Minibinder variants against Schizosaccharomyces pombe C15A10.12c

A phenylalanine that follows a proline in a surface loop is the landmark of this site on C15A10.12c, an uncharacterized protein of Schizosaccharomyces pombe. The helix leading into that loop carries a cluster of arginines, then two threonines, a histidine and a cysteine. All structures here are models, and every effect on binding is a prediction drawn from them, not a measurement.

Target sequence: MVKPRLVFLSIAGPKDEQLYLEIIDPKEKHLLARYQYLGELSLDVINDLVNDGERTSNDCFLGLLGVEEDISTYAFYSNTKVKFILAVKAPDYVVKETEIRQLLRRIYTIHTHAVCNPFSMDLTPETLKTSIYFKESLHQLISDWNIH

Starting binder sequence: SYAEILGMTEEELKELKREMNRKYMQPDPEFVKVFESEDYDEDAREKLLLKLMKLRRKARALYLAAGPKKADKIFKQLKKEQKKLIREFKKNN

Structure prediction before any mutation:
């Protein structure tokens, strides 16, 4: 079973304000502008999907947003309108979307716990970037993904 | 600034936040089960989250009023109340 390599995570709030951004793949860390642009394009796609008038789904997982070269981008839209954008590199033969869905749900859960903790965040939207809990929990989740 | 309200430096506040996070705010396994599960209705989960956020705001207000010496009592009570809400949610859903 082949798991895709995690490349990039971006989290945006209800007004598309950046709450978190990390280039996960060390080999890509010099390409910040590329991934900031990918994040912005992904927000446009998410907003088109969720503002499509007739959307009533309770399913937070939006699925695959797009593919550019070997990078596949997936999204999760919480019912509190927080947008999670995950870019992965995958072999072209197997990506199990159920594993991506589960991973995004776990990232959402870590975020949810961070917002319920009075001292893991400051009072501004940028506190997620400084949350020791969020960053350490995310990196543990990434580490567990890479072992399996 | 939040540090000025508490009468401490920004560095002292950062250290306090780290210690409080480690000591009191580690996730309950039941919290993780509820928010990681696909088995719950998202509207019900949102209502739970709003209740949990209200508890967070209450605990923060009590901490600002009572100061660091009361932190242990305040956050133990917060954790107890959060566990109660999680258990009630699972029972009713």
């Amino acid at each position: 079973m082949v798991k895709p390599r995690l490349v990039f995570l971006s989290i945006a709030g209800p007004k598309d304000e950046q709450l978190y951004l990390e280039i996960i793949d060390p080999k890509e860390k010099h390409l910040l502008a590329r991934y900031q642009y990918l994040g912005e394009l992904s927000l446009d796609v998410i907003n088109d999907l969720v503002n499509d008038g007739e959307r009533t789904s309770n399913d937070c997982f939006l699925g695959l947003l797009g593919v550019e070269e070997d990078i596949s981008t997936y999204a999760f839209y919480s019912n509190t309108k927080v947008k999670f954008i995950l870019a992965v590199k995958a072999p072209d033969y197997v990506v199990k979307e159920t594993e991506i869905r589960q991973l995004l749900r776990r990232i959402y859960t870590i975020h949810t716990h961070a917002v319920c903790n009075p001292f893991s965040m400051d009072l501004t939207p940028e506190t997620l970037k400084t949350s020791i809990y969020f960053k350490e929990s995310l990196h543990q989740l990434i580490s567990d993904w890479n072992i399996h | 600034s939040y540090a000025e309200i508490l009468g401490m430096t920004e560095e002292e506040l950062k250290e306090l936040k780290r210690e409080m996070n480690r000591k009191y705010m580690q996730p309950d396994p039941e919290f993780v089960k509820v928010f990681e599960s696909e088995d719950y209705d998202e509207d019900a989960r949102e209502k739970l989250l709003l209740k949990l956020m209200k508890l967070r705001r209450k605990a923060r207000a009590l901490y600002l009023a009572a100061g660091p010496k009361k932190a242990d009592k305040i956050f133990k009570q917060l954790k107890k109340e959060q566990k109660k809400l999680i258990r009630e949610f699972k029972k009713n859903n």

The binder is a helical protein of 93 residues. Its Met20, Tyr63 and Phe75 gather around target Phe119, while its Arg56 and Leu78 touch target Pro118. Binder Phe31 and Phe35 lie along the target helix, and binder Glu36, Glu38 and Glu42 pair with target Arg106, Arg101 and Arg105, respectively. Each variant makes one edit to the template, meaning the best design so far, and is compared with it.

1. R45K, in binder helix 4, is predicted to impair binding severely. Binder Arg45 sits near target Arg105, an apparently unfavorable meeting of positive charges. Lysine keeps the charge but lacks the flat guanidinium group, and with it the binder cannot be placed reliably on the target. Arginine's shape or hydrogen bonding may matter, though the contacts do not show how. The starting design remains the template.

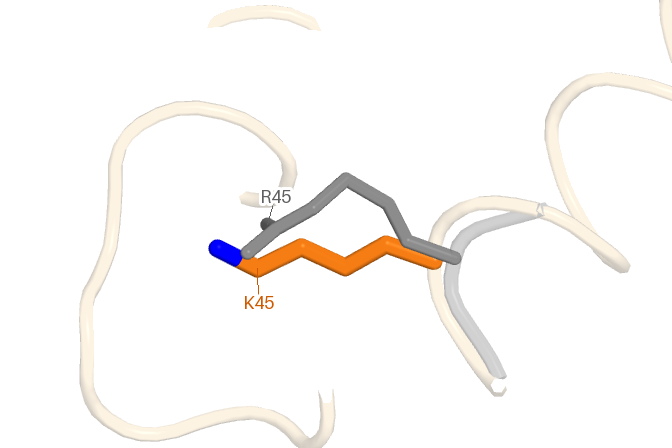
Close-up of R45K with the old binder laid onto the new pose, using gray for the old side chain, orange for the new and blue for target residues in views that include them. Dashes in these pictures mark polar contacts in a single prediction; the discussion ignores those that don't recur across predictions.

2. R45D puts an acid at the same position and is also predicted to impair binding greatly. Aspartate could in principle attract target Arg105, yet the model again finds no dependable binding arrangement. Since both keeping and reversing the charge do badly, charge alone seems a poor guide to this position. Arg45 stays in the binder.

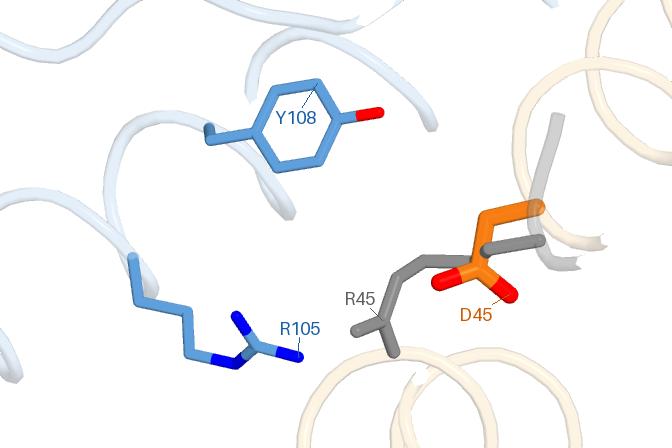
R45D with target Arg105 and Tyr108.

3. Q82M, in binder helix 5, is predicted to improve binding. Glutamine and methionine both only graze target Cys116, and elsewhere binder Tyr2 loses its contact with target Phe119. A nonpolar side chain may suit the surroundings of the cysteine or pack better within the binder, but the contacts leave the gain unexplained. This variant becomes the template.

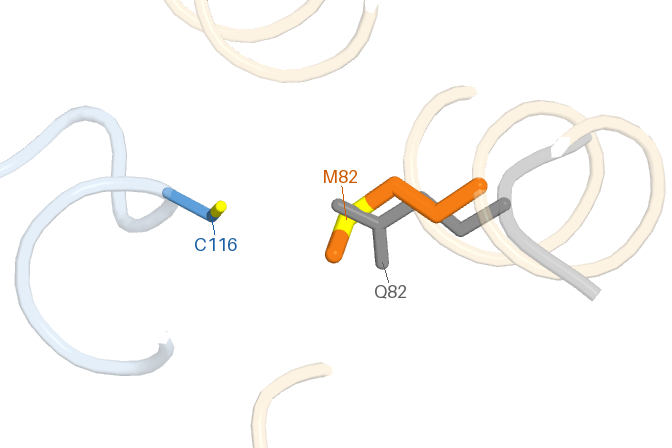
Q82M with target Cys116.

4. M25Q, in the loop after binder helix 2, is predicted to impair binding sharply. Methionine rests against target Asn117 and Pro118, whereas glutamine lies against target Ile132 and Tyr133. Other contacts rearrange too: binder Phe31 leaves target Cys116, and binder Asp43 gains hydrogen bonds to target Asn58 and Asn79. The flexible, nonpolar methionine probably helps seat the binder on the target loop in a way that an amide cannot. The template keeps Met25.

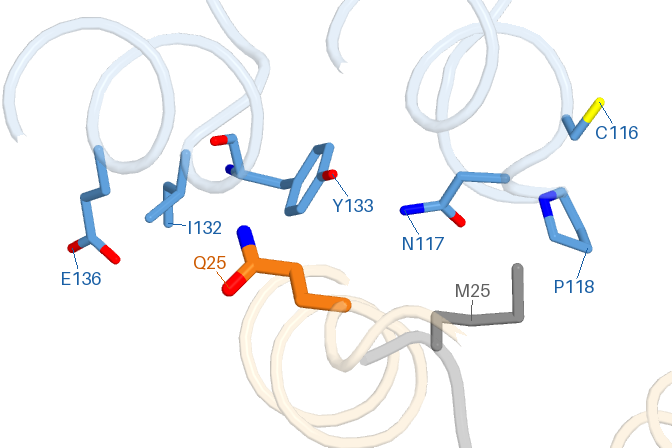
M25Q among target Cys116, Asn117, Pro118, Ile132, Tyr133 and Glu136.

5. With L78F, in binder helix 5, binding is predicted to improve. Both side chains touch target Pro118, but an aromatic face is often a good partner for a proline ring, which may account for the gain. Binder Phe75 gives up its own contact with that proline. Meanwhile, binder Lys17 leaves target Phe119 for a salt bridge with target Asp122, and binder Asn21 moves its hydrogen bond from target Asn117 to the backbone of target Tyr133. These shifts could also contribute. Phe78 joins Met82 in the template.

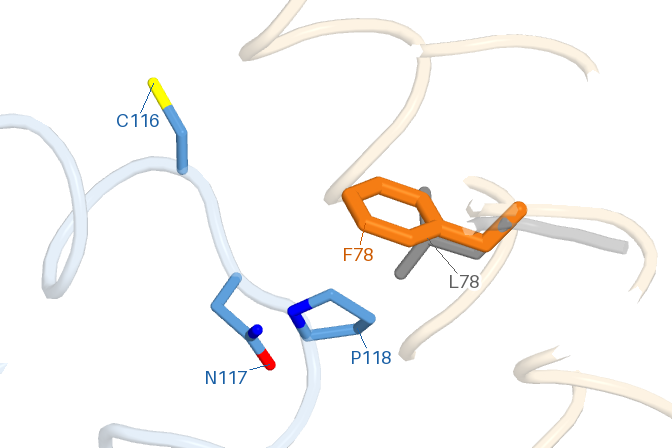
L78F with target Cys116, Asn117 and Pro118.

6. R56A, in binder helix 4, is predicted to leave binding about the same. Arginine donates a hydrogen bond to the backbone of target Val115 and lies across target Cys116, Asn117 and Pro118. Alanine keeps only the cysteine and proline contacts. New interactions may offset the loss, including a salt bridge from binder Arg18 to target Glu136 and a hydrogen bond from binder Arg60 to the backbone of target Leu123. The edit is not carried forward.

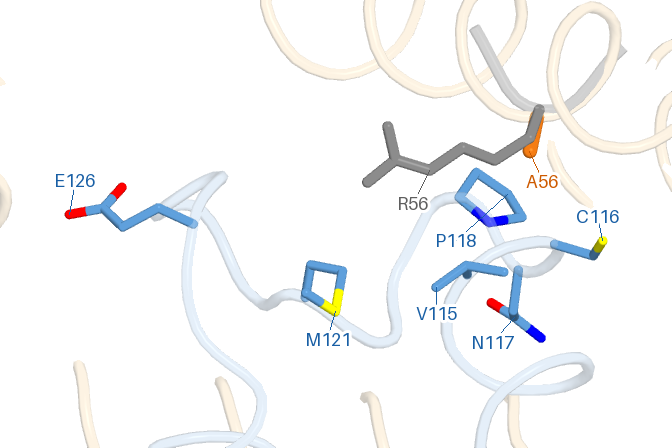
R56A with target Val115 through Pro118, Met121 and Glu126.

7. P27H, in the loop before binder helix 3, is predicted to impair binding. Proline nestles against target His113 and Tyr133, while histidine makes no lasting contact with the target. The salt bridges from binder Lys17 to target Asp122 and from binder Glu38 to target Arg105 also disappear, although one forms between binder Arg18 and target Glu136. Proline probably offers both a compact nonpolar surface and a stiffer loop, and the template retains it.

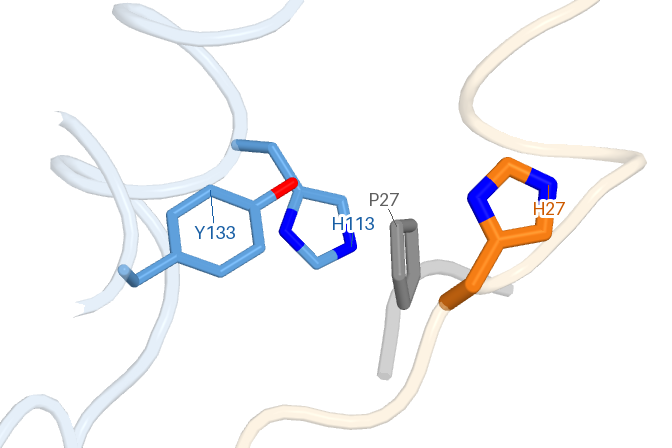
P27H with target His113 and Tyr133.

8. E36N, in binder helix 3, is predicted to impair binding heavily. Glutamate lies against target Arg106 and Thr109, and its backbone forms a hydrogen bond with that threonine. With asparagine, the binder's position on the target becomes uncertain. Because asparagine has the same backbone groups, the likely loss is the length or negative charge of glutamate beside the target's arginines. The template is unchanged.

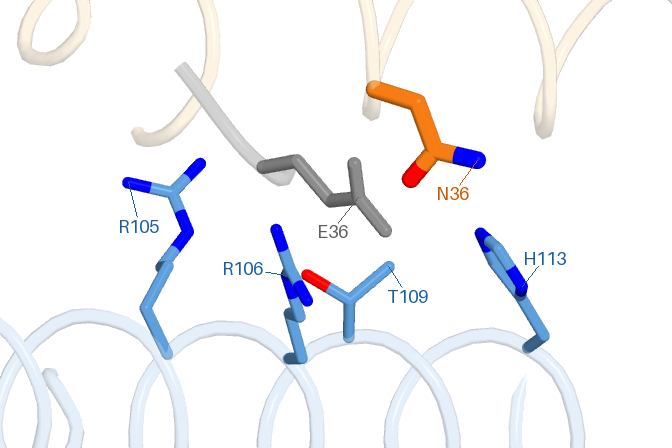
E36N with target Arg105, Arg106, Thr109 and His113.

9. R56M makes little difference to predicted binding. Methionine preserves arginine's packing against target Cys116, Asn117 and Pro118, but cannot donate its hydrogen bond to target Val115. Elsewhere, binder Met20 shifts from target Phe119 to Met121. Together with R56A, this suggests that neither the charge nor that hydrogen bond is essential, however well connected the arginine looks. Arg56 remains in the template.

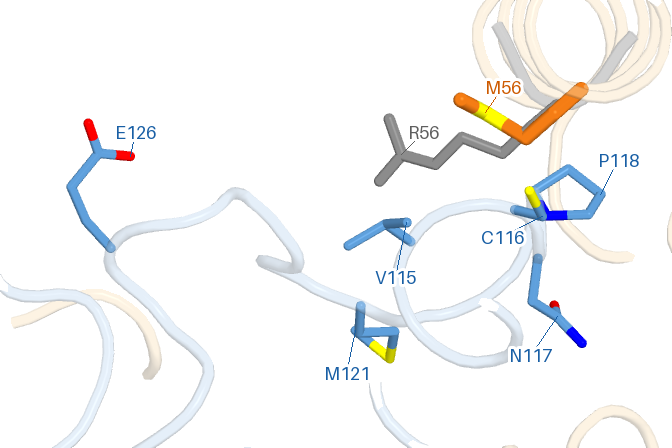
R56M with target Val115 through Pro118, Met121 and Glu126.

10. M20N, in binder helix 2, is predicted to improve binding slightly. Asparagine sits against target Phe119 just as methionine does. A shorter, polar side chain may be more comfortable if this spot is partly exposed to water, but the contacts offer no explanation for the small gain. The edit is kept, so the template now carries Asn20, Phe78 and Met82.

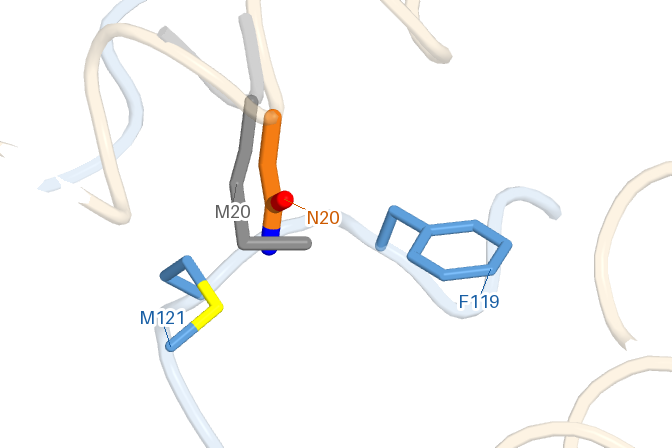
M20N with target Phe119 and Met121.

11. Predicted binding holds steady with D43E, in binder helix 4. Aspartate only brushes target Asn58, and the longer glutamate finds no consistent partner. Elsewhere, gains and losses appear to balance: binder Leu16 reaches target Met121, for example, while binder Leu52 leaves target Cys116. Position 43 looks peripheral to the interface, and the template keeps its aspartate.

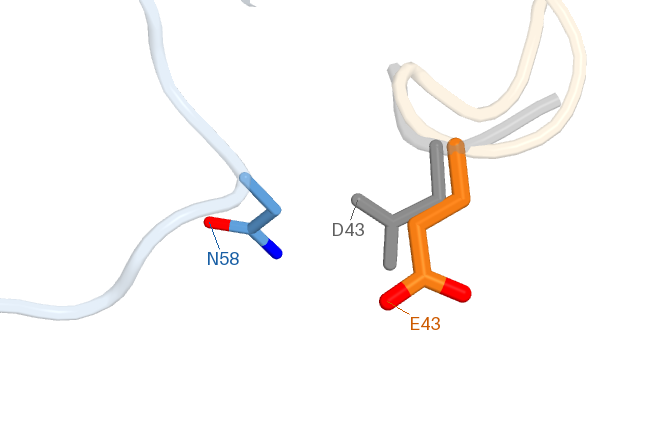
D43E with target Asn58.

12. R60Y, also in binder helix 4, is predicted to have no clear effect on binding. Arginine forms a hydrogen bond with the backbone of target Ser120. Tyrosine bonds to the backbone of target Met121 instead, and lays its ring against that residue and target Pro118. The target loop seems to accept either hydrogen bond donor, and the added packing brings no evident advantage. The template stays as it is.

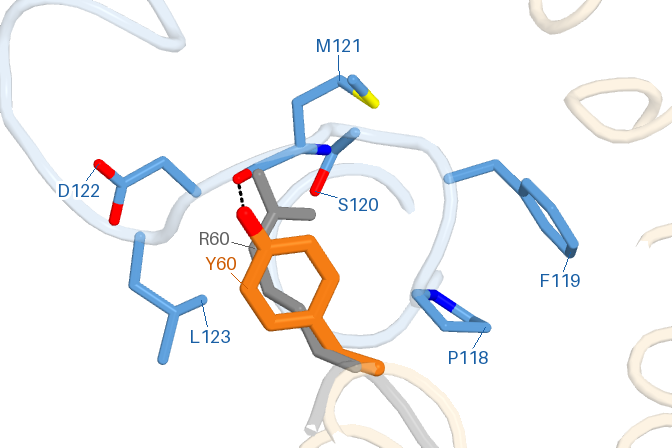
R60Y beside the target loop from Pro118 to Leu123.

13. Y2E, in binder helix 1, leaves predicted binding essentially unchanged. Tyrosine covers target Met121, Asp122 and Leu123 and forms a hydrogen bond with the leucine's backbone. Glutamate touches only the methionine. Binder Arg56 may make up the difference, since it gains a salt bridge with target Asp122 and hydrogen bonds to the backbone of target Asn117 and Ser120. The edit is not adopted.

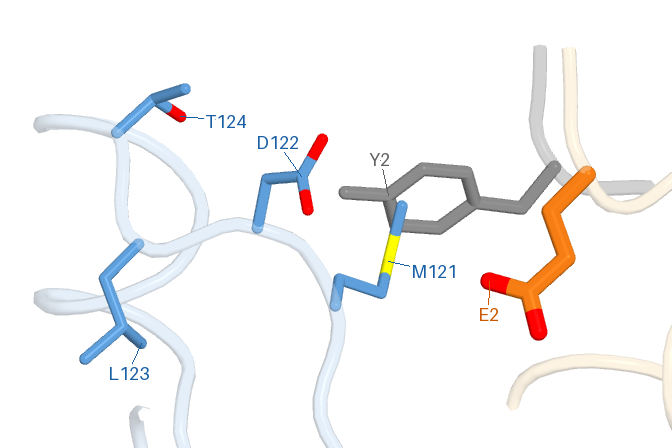
Y2E with target Met121, Asp122, Leu123 and Thr124.

14. D43S is predicted to be neutral for binding. Serine removes both the negative charge and the glancing contact with target Asn58, and makes no stable contact of its own. A longer acid and a small uncharged residue thus perform alike, which suggests that the target asks little of binder position 43. The template again keeps Asp43.

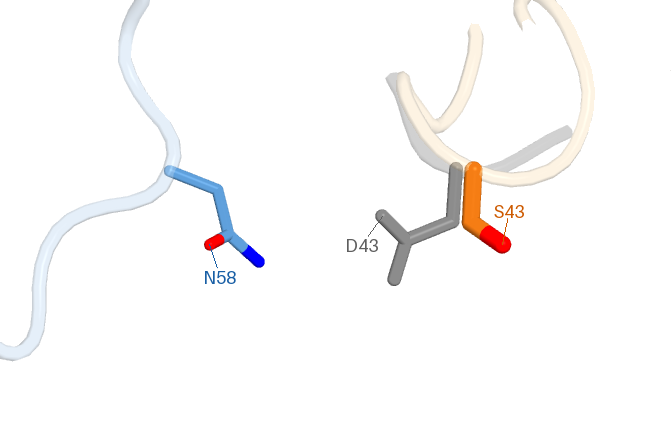
D43S with target Asn58.

15. N20Q is predicted neither to improve nor to impair binding appreciably. Glutamine extends the amide by one carbon, yet touches target Phe119 more lightly than asparagine does. Close packing from this position therefore seems dispensable, which fits the small difference between methionine and asparagine. Asn20 stays in the template.

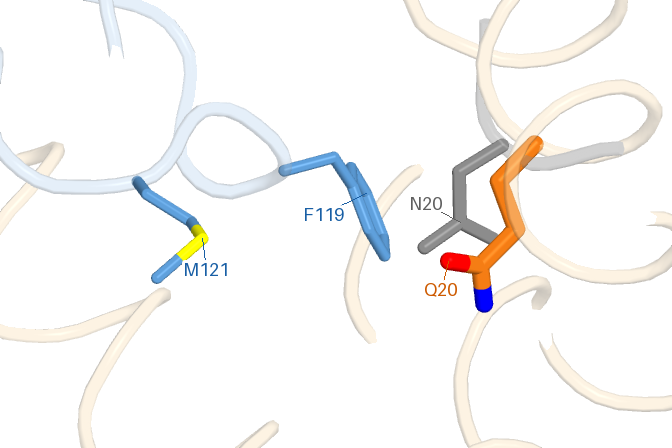
N20Q with target Phe119 and Met121.

16. With F35Q, in binder helix 3, binding is predicted to stay much the same. Phenylalanine lies against target Tyr108, Thr109 and Thr112. Glutamine still rests on Thr109 and forms hydrogen bonds with the other two, while the binder backbone here keeps its bonds to target Arg105 and Thr109. This patch offers hydroxyl groups as well as nonpolar surface, so polar contacts can plausibly stand in for the ring. The template retains Phe35.

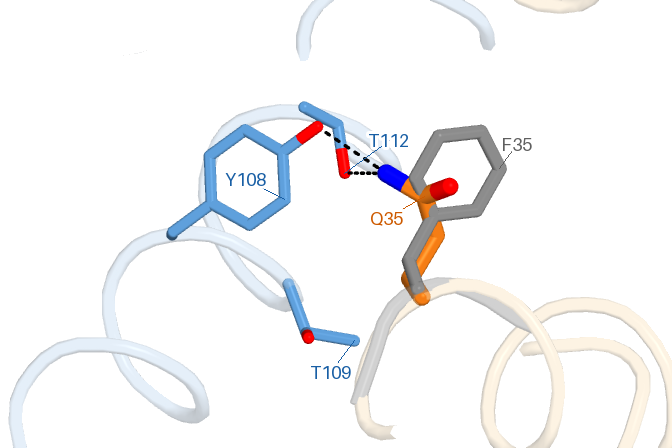
F35Q with target Tyr108, Thr109 and Thr112.

The best design overall is variant 10, which combines Q82M, L78F and M20N. It is predicted to bind far better than the starting design, and its interface is modeled with confidence.

Final binder sequence: SYAEILGMTEEELKELKRENNRKYMQPDPEFVKVFESEDYDEDAREKLLLKLMKLRRKARALYLAAGPKKADKIFKQFKKEMKKLIREFKKNN

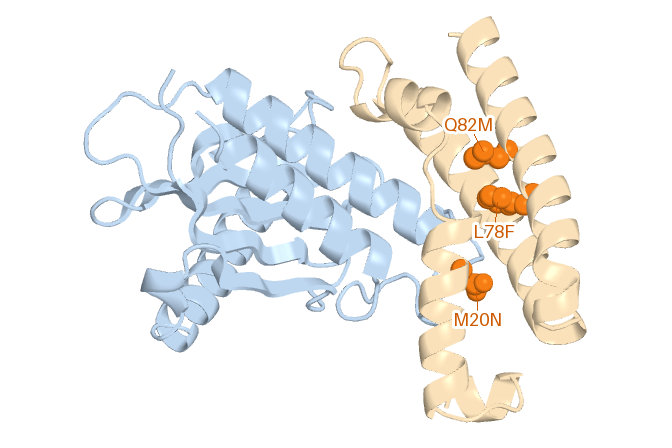
The whole final complex, with the target in pale blue, the binder in pale orange and the side chains that differ from the start as orange spheres.

At the target loop, the predictions favor a largely nonpolar cradle. Target Pro118 is better served by phenylalanine than leucine at binder position 78, and target Phe119 is surrounded by binder Tyr24, Met25, Tyr63, Ala71, Ile74 and Phe75. Of the latter group only Met25 is varied, and it is strongly preferred to glutamine. Binder Pro27 is favored over histidine against target His113 and Tyr133. Methionine is preferred to glutamine at binder position 82 despite its faint contact, and asparagine has a slight edge over methionine at position 20, where glutamine does about as well.

At the target's arginine cluster, the predictions favor glutamate at binder position 36, accompanied in the model by salt bridges from binder Glu38 and Glu42. They also favor keeping binder Arg45, despite the positive charge beside it. Binder positions 2, 35, 43, 56 and 60 tolerate the substitutions tried, each made singly, so a residue with many contacts is not necessarily indispensable. The edits the predictions argue against are lysine or aspartate at binder position 45, asparagine at 36, glutamine at 25 and, less strongly, histidine at 27.